# Mutating a minibinder against a DUF1707 domain-containing protein

The target was a DUF1707 domain-containing protein from Streptosporangiaceae.

Target sequence: MHSHMRISDTDRDRACAILREHYAIGRLGDRELSTRLGAAQTAVTWGDLQALLHDMPPIPGMTLAPTMAPPPVPPPVVTHSHRPPTGYFPGAYNR

Starting minibinder: PKKLKFKIEELLEDLSDKQKEEIEKLLNEAIEKLGLPTENLTISATPGKDPDGDKDFRRIAFELKSDGKTADALITIKDGKIKSYNFIDENQ

Predicted structure:
Amino acid sequence: MHSHMRISDTDRDRACAILREHYAIGRLGDRELSTRLGAAQTAVTWGDLQALLHDMPPIPGMTLAPTMAPPPVPPPVVTHSHRPPTGYFPGAYNR
Amino acid sequence: PKKLKFKIEELLEDLSDKQKEEIEKLLNEAIEKLGLPTENLTISATPGKDPDGDKDFRRIAFELKSDGKTADALITIKDGKIKSYNFIDENQ
């Protein structure tokens, strides 16, 4: 999880929609929703948005999963097949 | 506006006509108080659907969005009456 990665307006809008759903089903009071909606609008990173939802179970079909398709496990920075990801190796041009 | 009235009636079908009129008045108040342009205004509702909840207690969160501005109207209905409401300016 890349909690330091910056988010888009679409990501903020999705978090707000999720917060409203939790309010509607009774998990958040009016003040709590107001506070978290404001925080969502000033959020900059995934970690900021995740913190707003951390204490509530996910609603089916309403998660922070981005509409972009970043891999949850990006291709390893380790090279191209035969090297352990963490081992040092002088083959920087080894792909 | 006619678009607002149509959307609210569909989303709040199990409310009385008087309750719907009160909600429309509150949404219009929020629009004016928060300075939301009406030309491209969209309104969506998230009605509470707690099957184990008190039938006489309901929450509805309205999102009002226009030209980059977003606001919320939070409405609580208890015993067939609007118990409370709050307006939130999500952009400040």

Nothing here was measured in a lab: every structure and every outcome was a computed prediction.

## Leu74→Ile

Predictions placed Leu74→Ile far below the current lead, at this point our starting design. From the binder's third strand, Leu74 had nestled against the target's Tyr23, Asp30 and Leu33, but the variant could not be placed reliably. Isoleucine is just as greasy but branches nearer the backbone, so shape probably mattered.

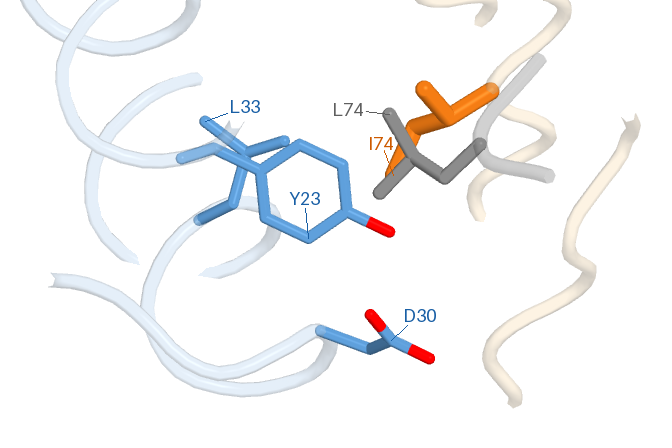
Leu74→Ile beside target Tyr23, Asp30 and Leu33, with the old side chain gray, the new one orange and target residues blue. Throughout, dashed lines are the polar contacts of just the one model drawn; a bond that most other predictions lack is treated as absent in the text.

## Ile60→Glu + Glu90→Phe

Benchmarked against the current lead, Ile60→Glu + Glu90→Phe ranked lower for predicted binding. Ile60, on the second strand, had only grazed the target's Tyr23, while Glu90, in a loop, had made a salt bridge to its Arg20 and a hydrogen bond to its Gln41. Phenylalanine can make neither bond, but with two mutations and no trustworthy pose, the cause stayed open.

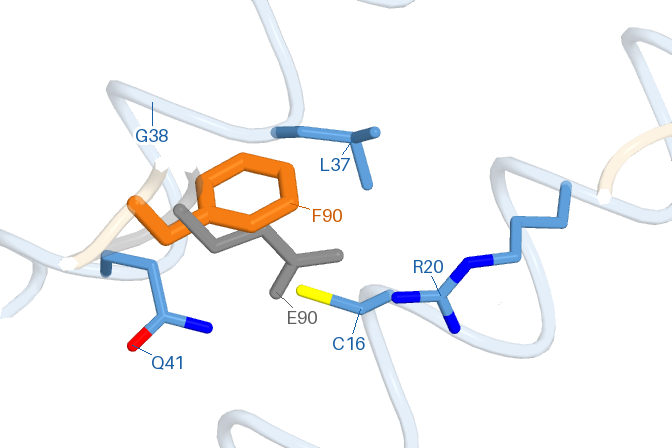
Glu90→Phe overlaid on the earlier pose, near target Arg20, Leu37 and Gln41.

## Thr46→Ile + Asp50→Pro + Arg59→Tyr + Leu74→Lys

After Thr46→Ile + Asp50→Pro + Arg59→Tyr + Leu74→Lys, the binder was expected to bind far more loosely. Thr46, on the first strand, had rested on the target's Arg20 and Glu21; Asp50, in a loop, had no lasting contact. Arg59, on the second strand, had leaned on target Tyr23 and hydrogen-bonded to the backbone of Tyr23 and Leu28. No dependable pose emerged. Losing those bonds or putting a charge in Leu74's largely hydrophobic seat could each have contributed.

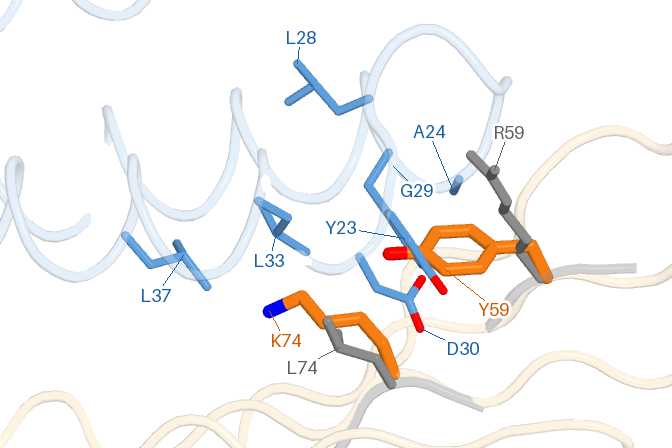
Arg59→Tyr and Leu74→Lys overlaid on the earlier pose, near target Tyr23, Leu28, Asp30 and Leu33.

## Asn86→Glu

Basically, Asn86→Glu pushed predicted binding sharply downward, leaving the pose uncertain. Asn86, on the fourth strand, had hydrogen-bonded to the target's Asp30. Glutamate presumably replaced a good donor with a negative charge facing another negative charge.

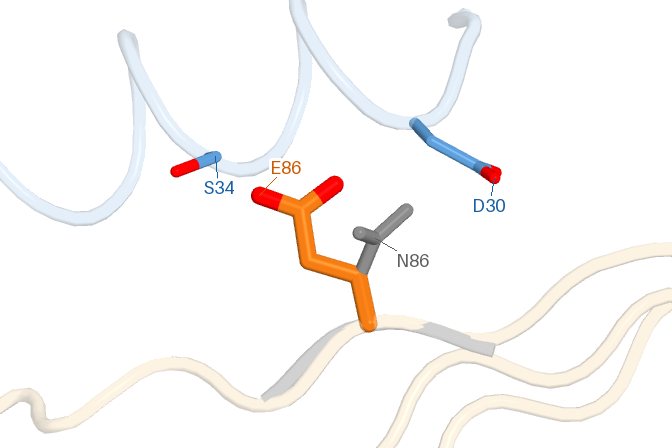
Asn86→Glu beside target Asp30 and Ser34.

## Phe6→Arg + Lys49→Ile + Lys65→Arg + Glu90→Leu

The calculation put Phe6→Arg + Lys49→Ile + Lys65→Arg + Glu90→Leu above the current lead, and we carried all four forward. Leu90 gave up glutamate's bonds to the target's Arg20 and Gln41 and settled against its Leu37, a natural hydrophobic pairing. On the second strand, Arg65 kept lysine's salt bridge to target Asp13. Ile49, in a loop, newly brushed target Ala24 and Ile25, while position 6, in the first helix, still had no steady contact. Binder Arg59 lost its bond to the target's Tyr23 backbone. No single mutation could take the credit.

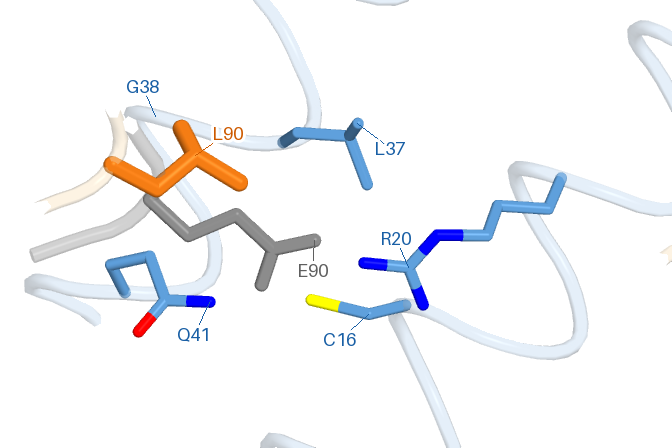
Glu90→Leu near target Arg20, Leu37 and Gln41.

## Leu26→Ile

Compared with the current lead, Leu26→Ile ranked higher for predicted binding and was kept. This position in the binder's second helix had no lasting hold on the target before or after, so contacts did not explain the gain.

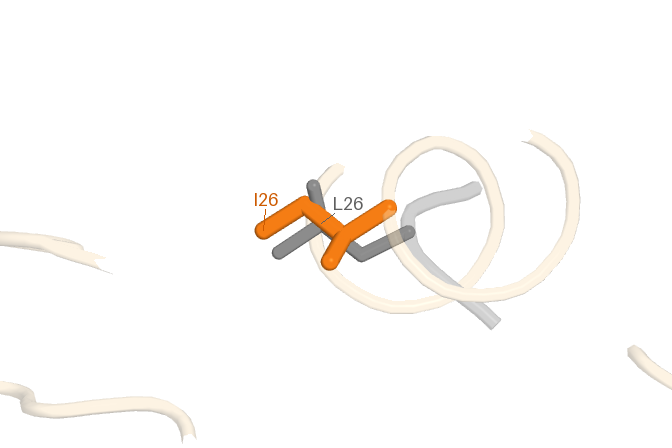
Leu26→Ile, with no target residue close enough to draw.

## Ala61→Glu + Asn86→Asp

With Ala61→Glu + Asn86→Asp, modelled binding was far weaker, and no convincing pose remained. Little Ala61, on the second strand, had fitted against the target's Arg20 and Tyr23, where glutamate may have lacked room. Aspartate at 86, like glutamate earlier, would have faced target Asp30 with a like charge. Either could have been responsible.

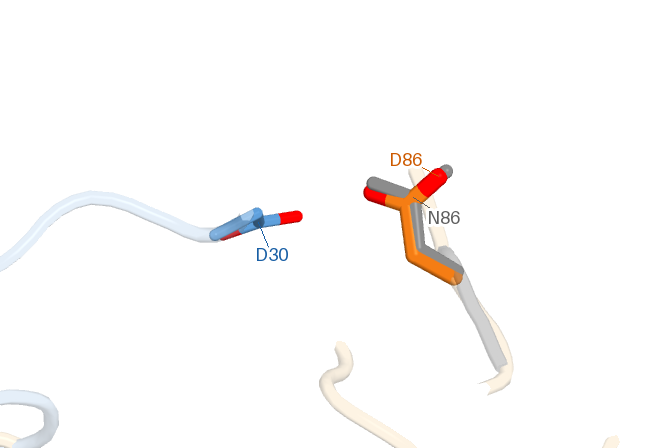
Asn86→Asp overlaid on the earlier pose, beside target Asp30.

## Arg59→Leu

Arg59→Leu drove expected binding steeply downward. In the current lead, Arg59 lay against the target's Tyr23 and Ala24 and hydrogen-bonded to its Leu28 backbone. The variant had no reliable pose, suggesting that hydrophobic bulk could not stand in for arginine's reach and hydrogen bonding.

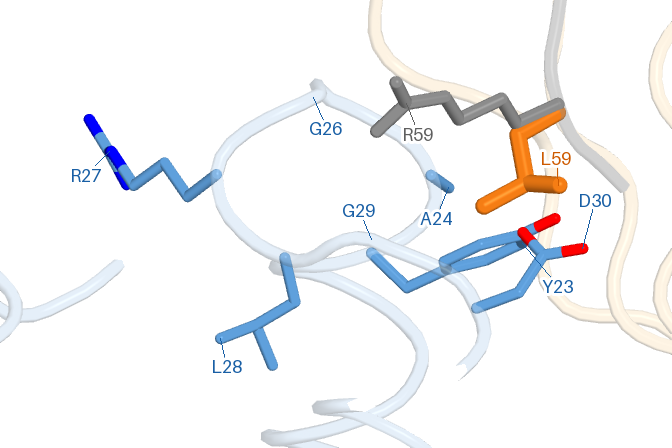
Arg59→Leu overlaid on the earlier pose, near target Tyr23, Ala24 and Leu28.

## Ala61→Phe

The prediction for Ala61→Phe fell far below the current lead, with no settled placement on the target. Where alanine's methyl group had tucked against the target's Arg20 and Tyr23, an aromatic ring probably could not fit. Crowding would also suit the earlier glutamate result.

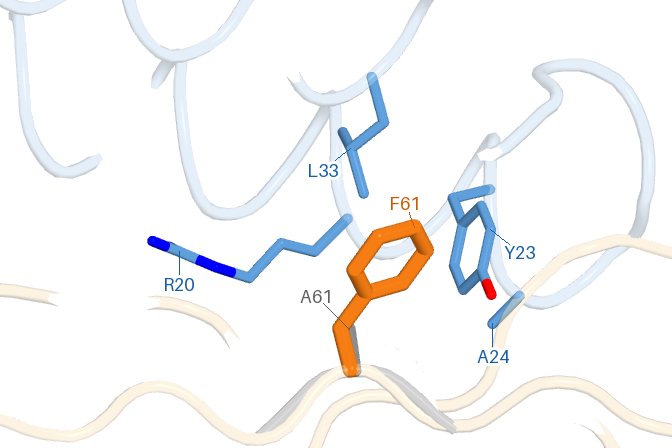
Ala61→Phe overlaid on the earlier pose, near target Arg20, Tyr23, Ala24 and Leu33.

## Gly48→Glu + Arg59→Phe + Glu63→Arg + Leu90→Ala

Set against the current lead, Gly48→Glu + Arg59→Phe + Glu63→Arg + Leu90→Ala ranked far lower for predicted binding. Gly48, on the first strand, had just skimmed the target's Ala24. Glu63, on the second, had packed and paired charges with target Arg20, which an arginine would tend to repel. Phenylalanine could not supply Arg59's hydrogen bond, and alanine offered little of Leu90's surface for target Leu37 and Gln41. The pose was unresolved, and we could not separate these suspects.

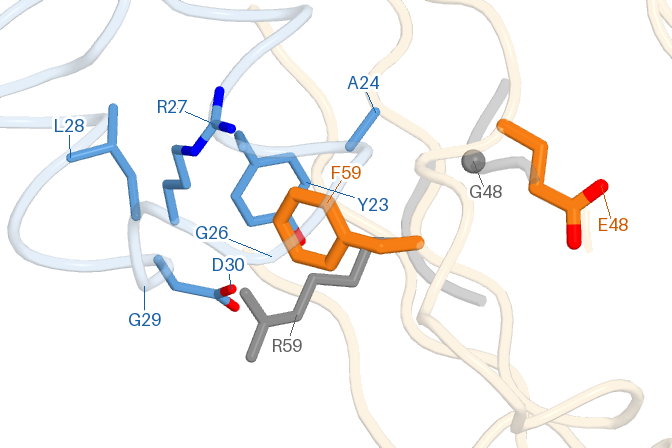
Arg59→Phe and Gly48→Glu overlaid on the earlier pose, near target Tyr23, Ala24 and Leu28.

## Pro47→Ile + Thr70→Lys

After Pro47→Ile + Thr70→Lys, the binder was predicted to bind tighter, and this became the current lead. Position 47, on the first strand, grazed the target's Ala24 both before and after. On the third strand, Thr70 had made no steady contact, whereas the longer lysine reached target Gln41 with a hydrogen bond. That bond was a plausible contributor, though neither mutation was tested alone.

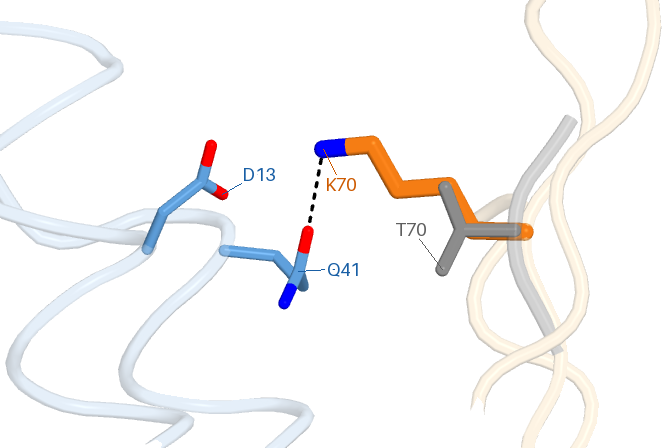
Thr70→Lys near target Asp13 and Gln41.

## Ile88→Asn

Simply put, Ile88→Asn sent predicted binding a long way down. On the fourth strand, asparagine still touched the target's Ser34, as isoleucine had, but other contacts changed. Binder Pro51 met target Ile25, and binder Arg59 left target Ala24. The target's Asp13 gained a salt bridge from binder Lys70, but also a like-charged neighbour in binder Glu63. Perhaps isoleucine's nonpolar bulk had kept the interface properly seated.

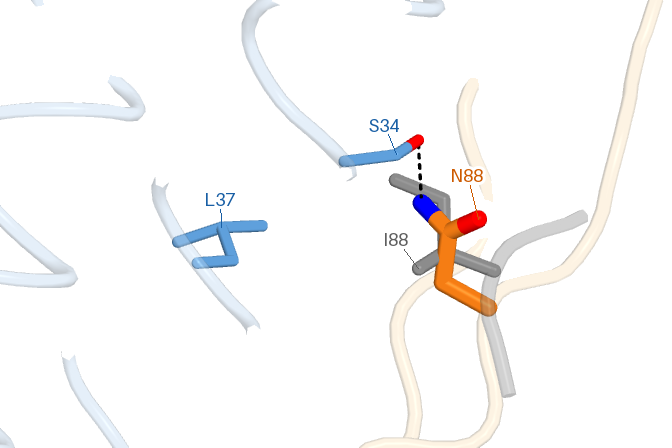
Ile88→Asn beside target Ser34 and Leu37.

## Glu63→Asp

Modelling placed Glu63→Asp above the current lead, so we kept it. Aspartate preserved both the packing and the salt bridge with the target's Arg20, although binder Arg65 now sat near that same positive charge. The shorter acid may have held the pairing more neatly, but the contacts gave no clear reason.

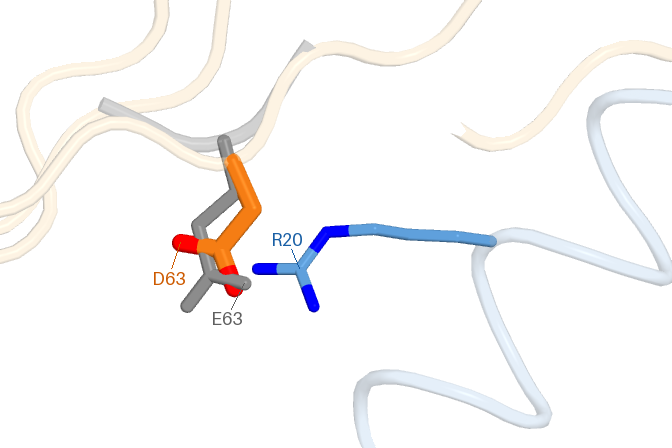
Glu63→Asp beside target Arg20.

## Leu90→Tyr

Next to the current lead, Leu90→Tyr ranked lower for predicted binding. Tyrosine lay against the target's Leu37 and Gln41 just as leucine had, but the pose moved, and binder Asp72 lost its contact with Leu37. The ring may have been too bulky, which would also fit the earlier variant carrying phenylalanine here.

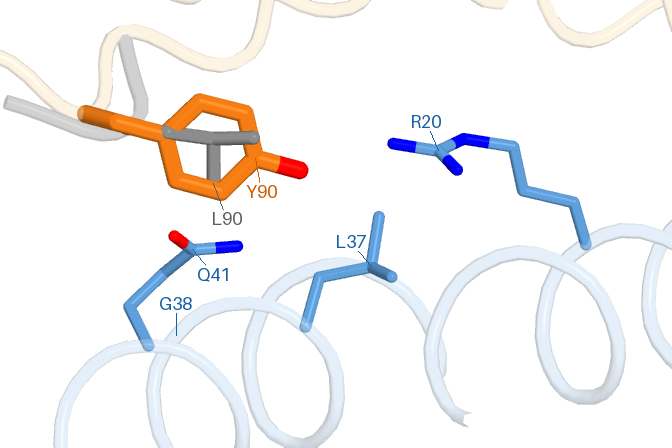
Leu90→Tyr near target Arg20, Leu37 and Gln41, with the old binder overlaid on the new pose.

## Arg59→Gly

Following Arg59→Gly, the binder was expected to hold on far more loosely. In the current lead, Arg59 once more bonded to the backbone of both Tyr23 and Leu28 on the target, while resting on Tyr23 and Ala24. Glycine managed only a main-chain hydrogen bond with target Ala24, and binder Asn86 lost its bond to target Asp30. Arginine's side chain appeared to anchor this end of the interface.

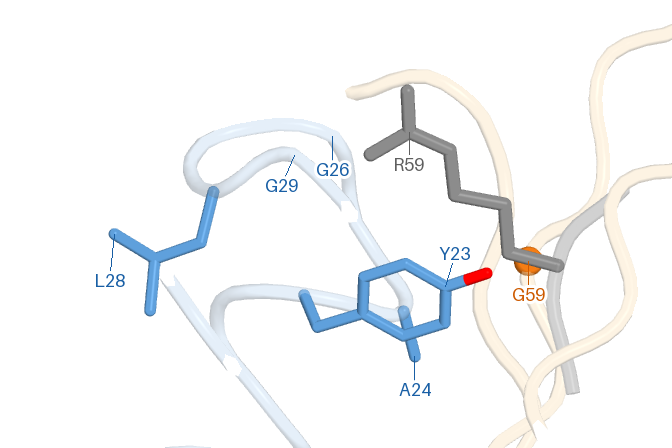
Arg59→Gly near target Tyr23, Ala24 and Leu28.

## Asp17→Pro

Basically, Asp17→Pro left predicted binding about where it was, and the mutation was not kept. The pose shifted, but neither residue at this spot in the binder's second helix engaged the target steadily.

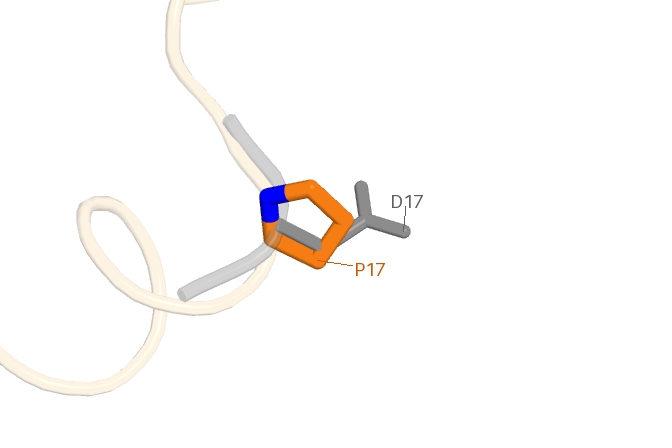
Asp17→Pro, with no target residue close enough to draw.

## Asp72→Asn

The computed ranking put Asp72→Asn below the current lead. From the third strand, Asp72 had made a salt bridge to the target's Arg20 and touched its Leu37. Asparagine kept the Leu37 contact but offered Arg20 only a neutral hydrogen bond. Since the two are nearly the same shape, the missing charge was the likely cause.

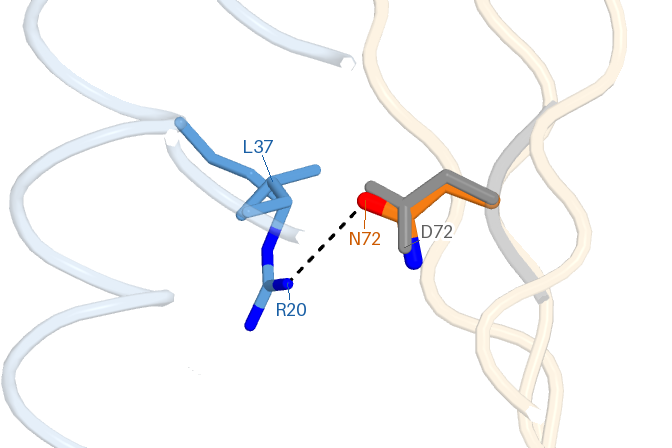
Asp72→Asn beside target Arg20 and Leu37.

## What this target wanted from a binder

The best design carried Phe6→Arg + Leu26→Ile + Pro47→Ile + Lys49→Ile + Glu63→Asp + Lys65→Arg + Thr70→Lys + Glu90→Leu. It ranked far above the start for predicted binding, with a confidently modelled interface.

Final minibinder: PKKLKRKIEELLEDLSDKQKEEIEKILNEAIEKLGLPTENLTISATIGIDPDGDKDFRRIAFDLRSDGKKADALITIKDGKIKSYNFIDLNQ

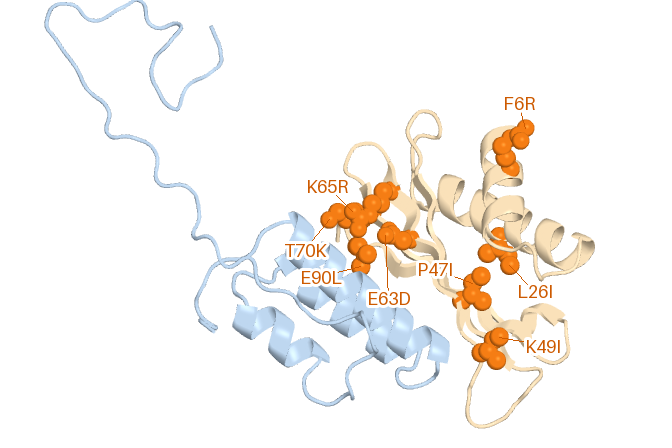
The final complex, with the target pale blue, the binder pale orange and side chains that differ from the start as orange spheres.

So what did the predictions favor? A face of binder strands laid against the target's helices, with two acids, Asp63 and Asp72, meeting the target's Arg20. Around the target's Tyr23, they favored a long hydrogen-bonding arginine at binder position 59, a small alanine at 61 and leucine at 74. Neutral Asn86 suited target Asp30, nonpolar Ile88 suited target Ser34, and medium-sized Leu90 suited target Leu37 and Gln41. Binder Thr46 on target Arg20 and Glu21, Arg65 on target Asp13 and Lys70 on target Gln41 completed the interface, though none was tested by itself.

The predictions argued against replacing Arg59, adding bulk at 61, branching near the backbone at 74, or neutralizing Asp72. They also disfavored an acid at 86, polar asparagine at 88 and an aromatic ring at 90.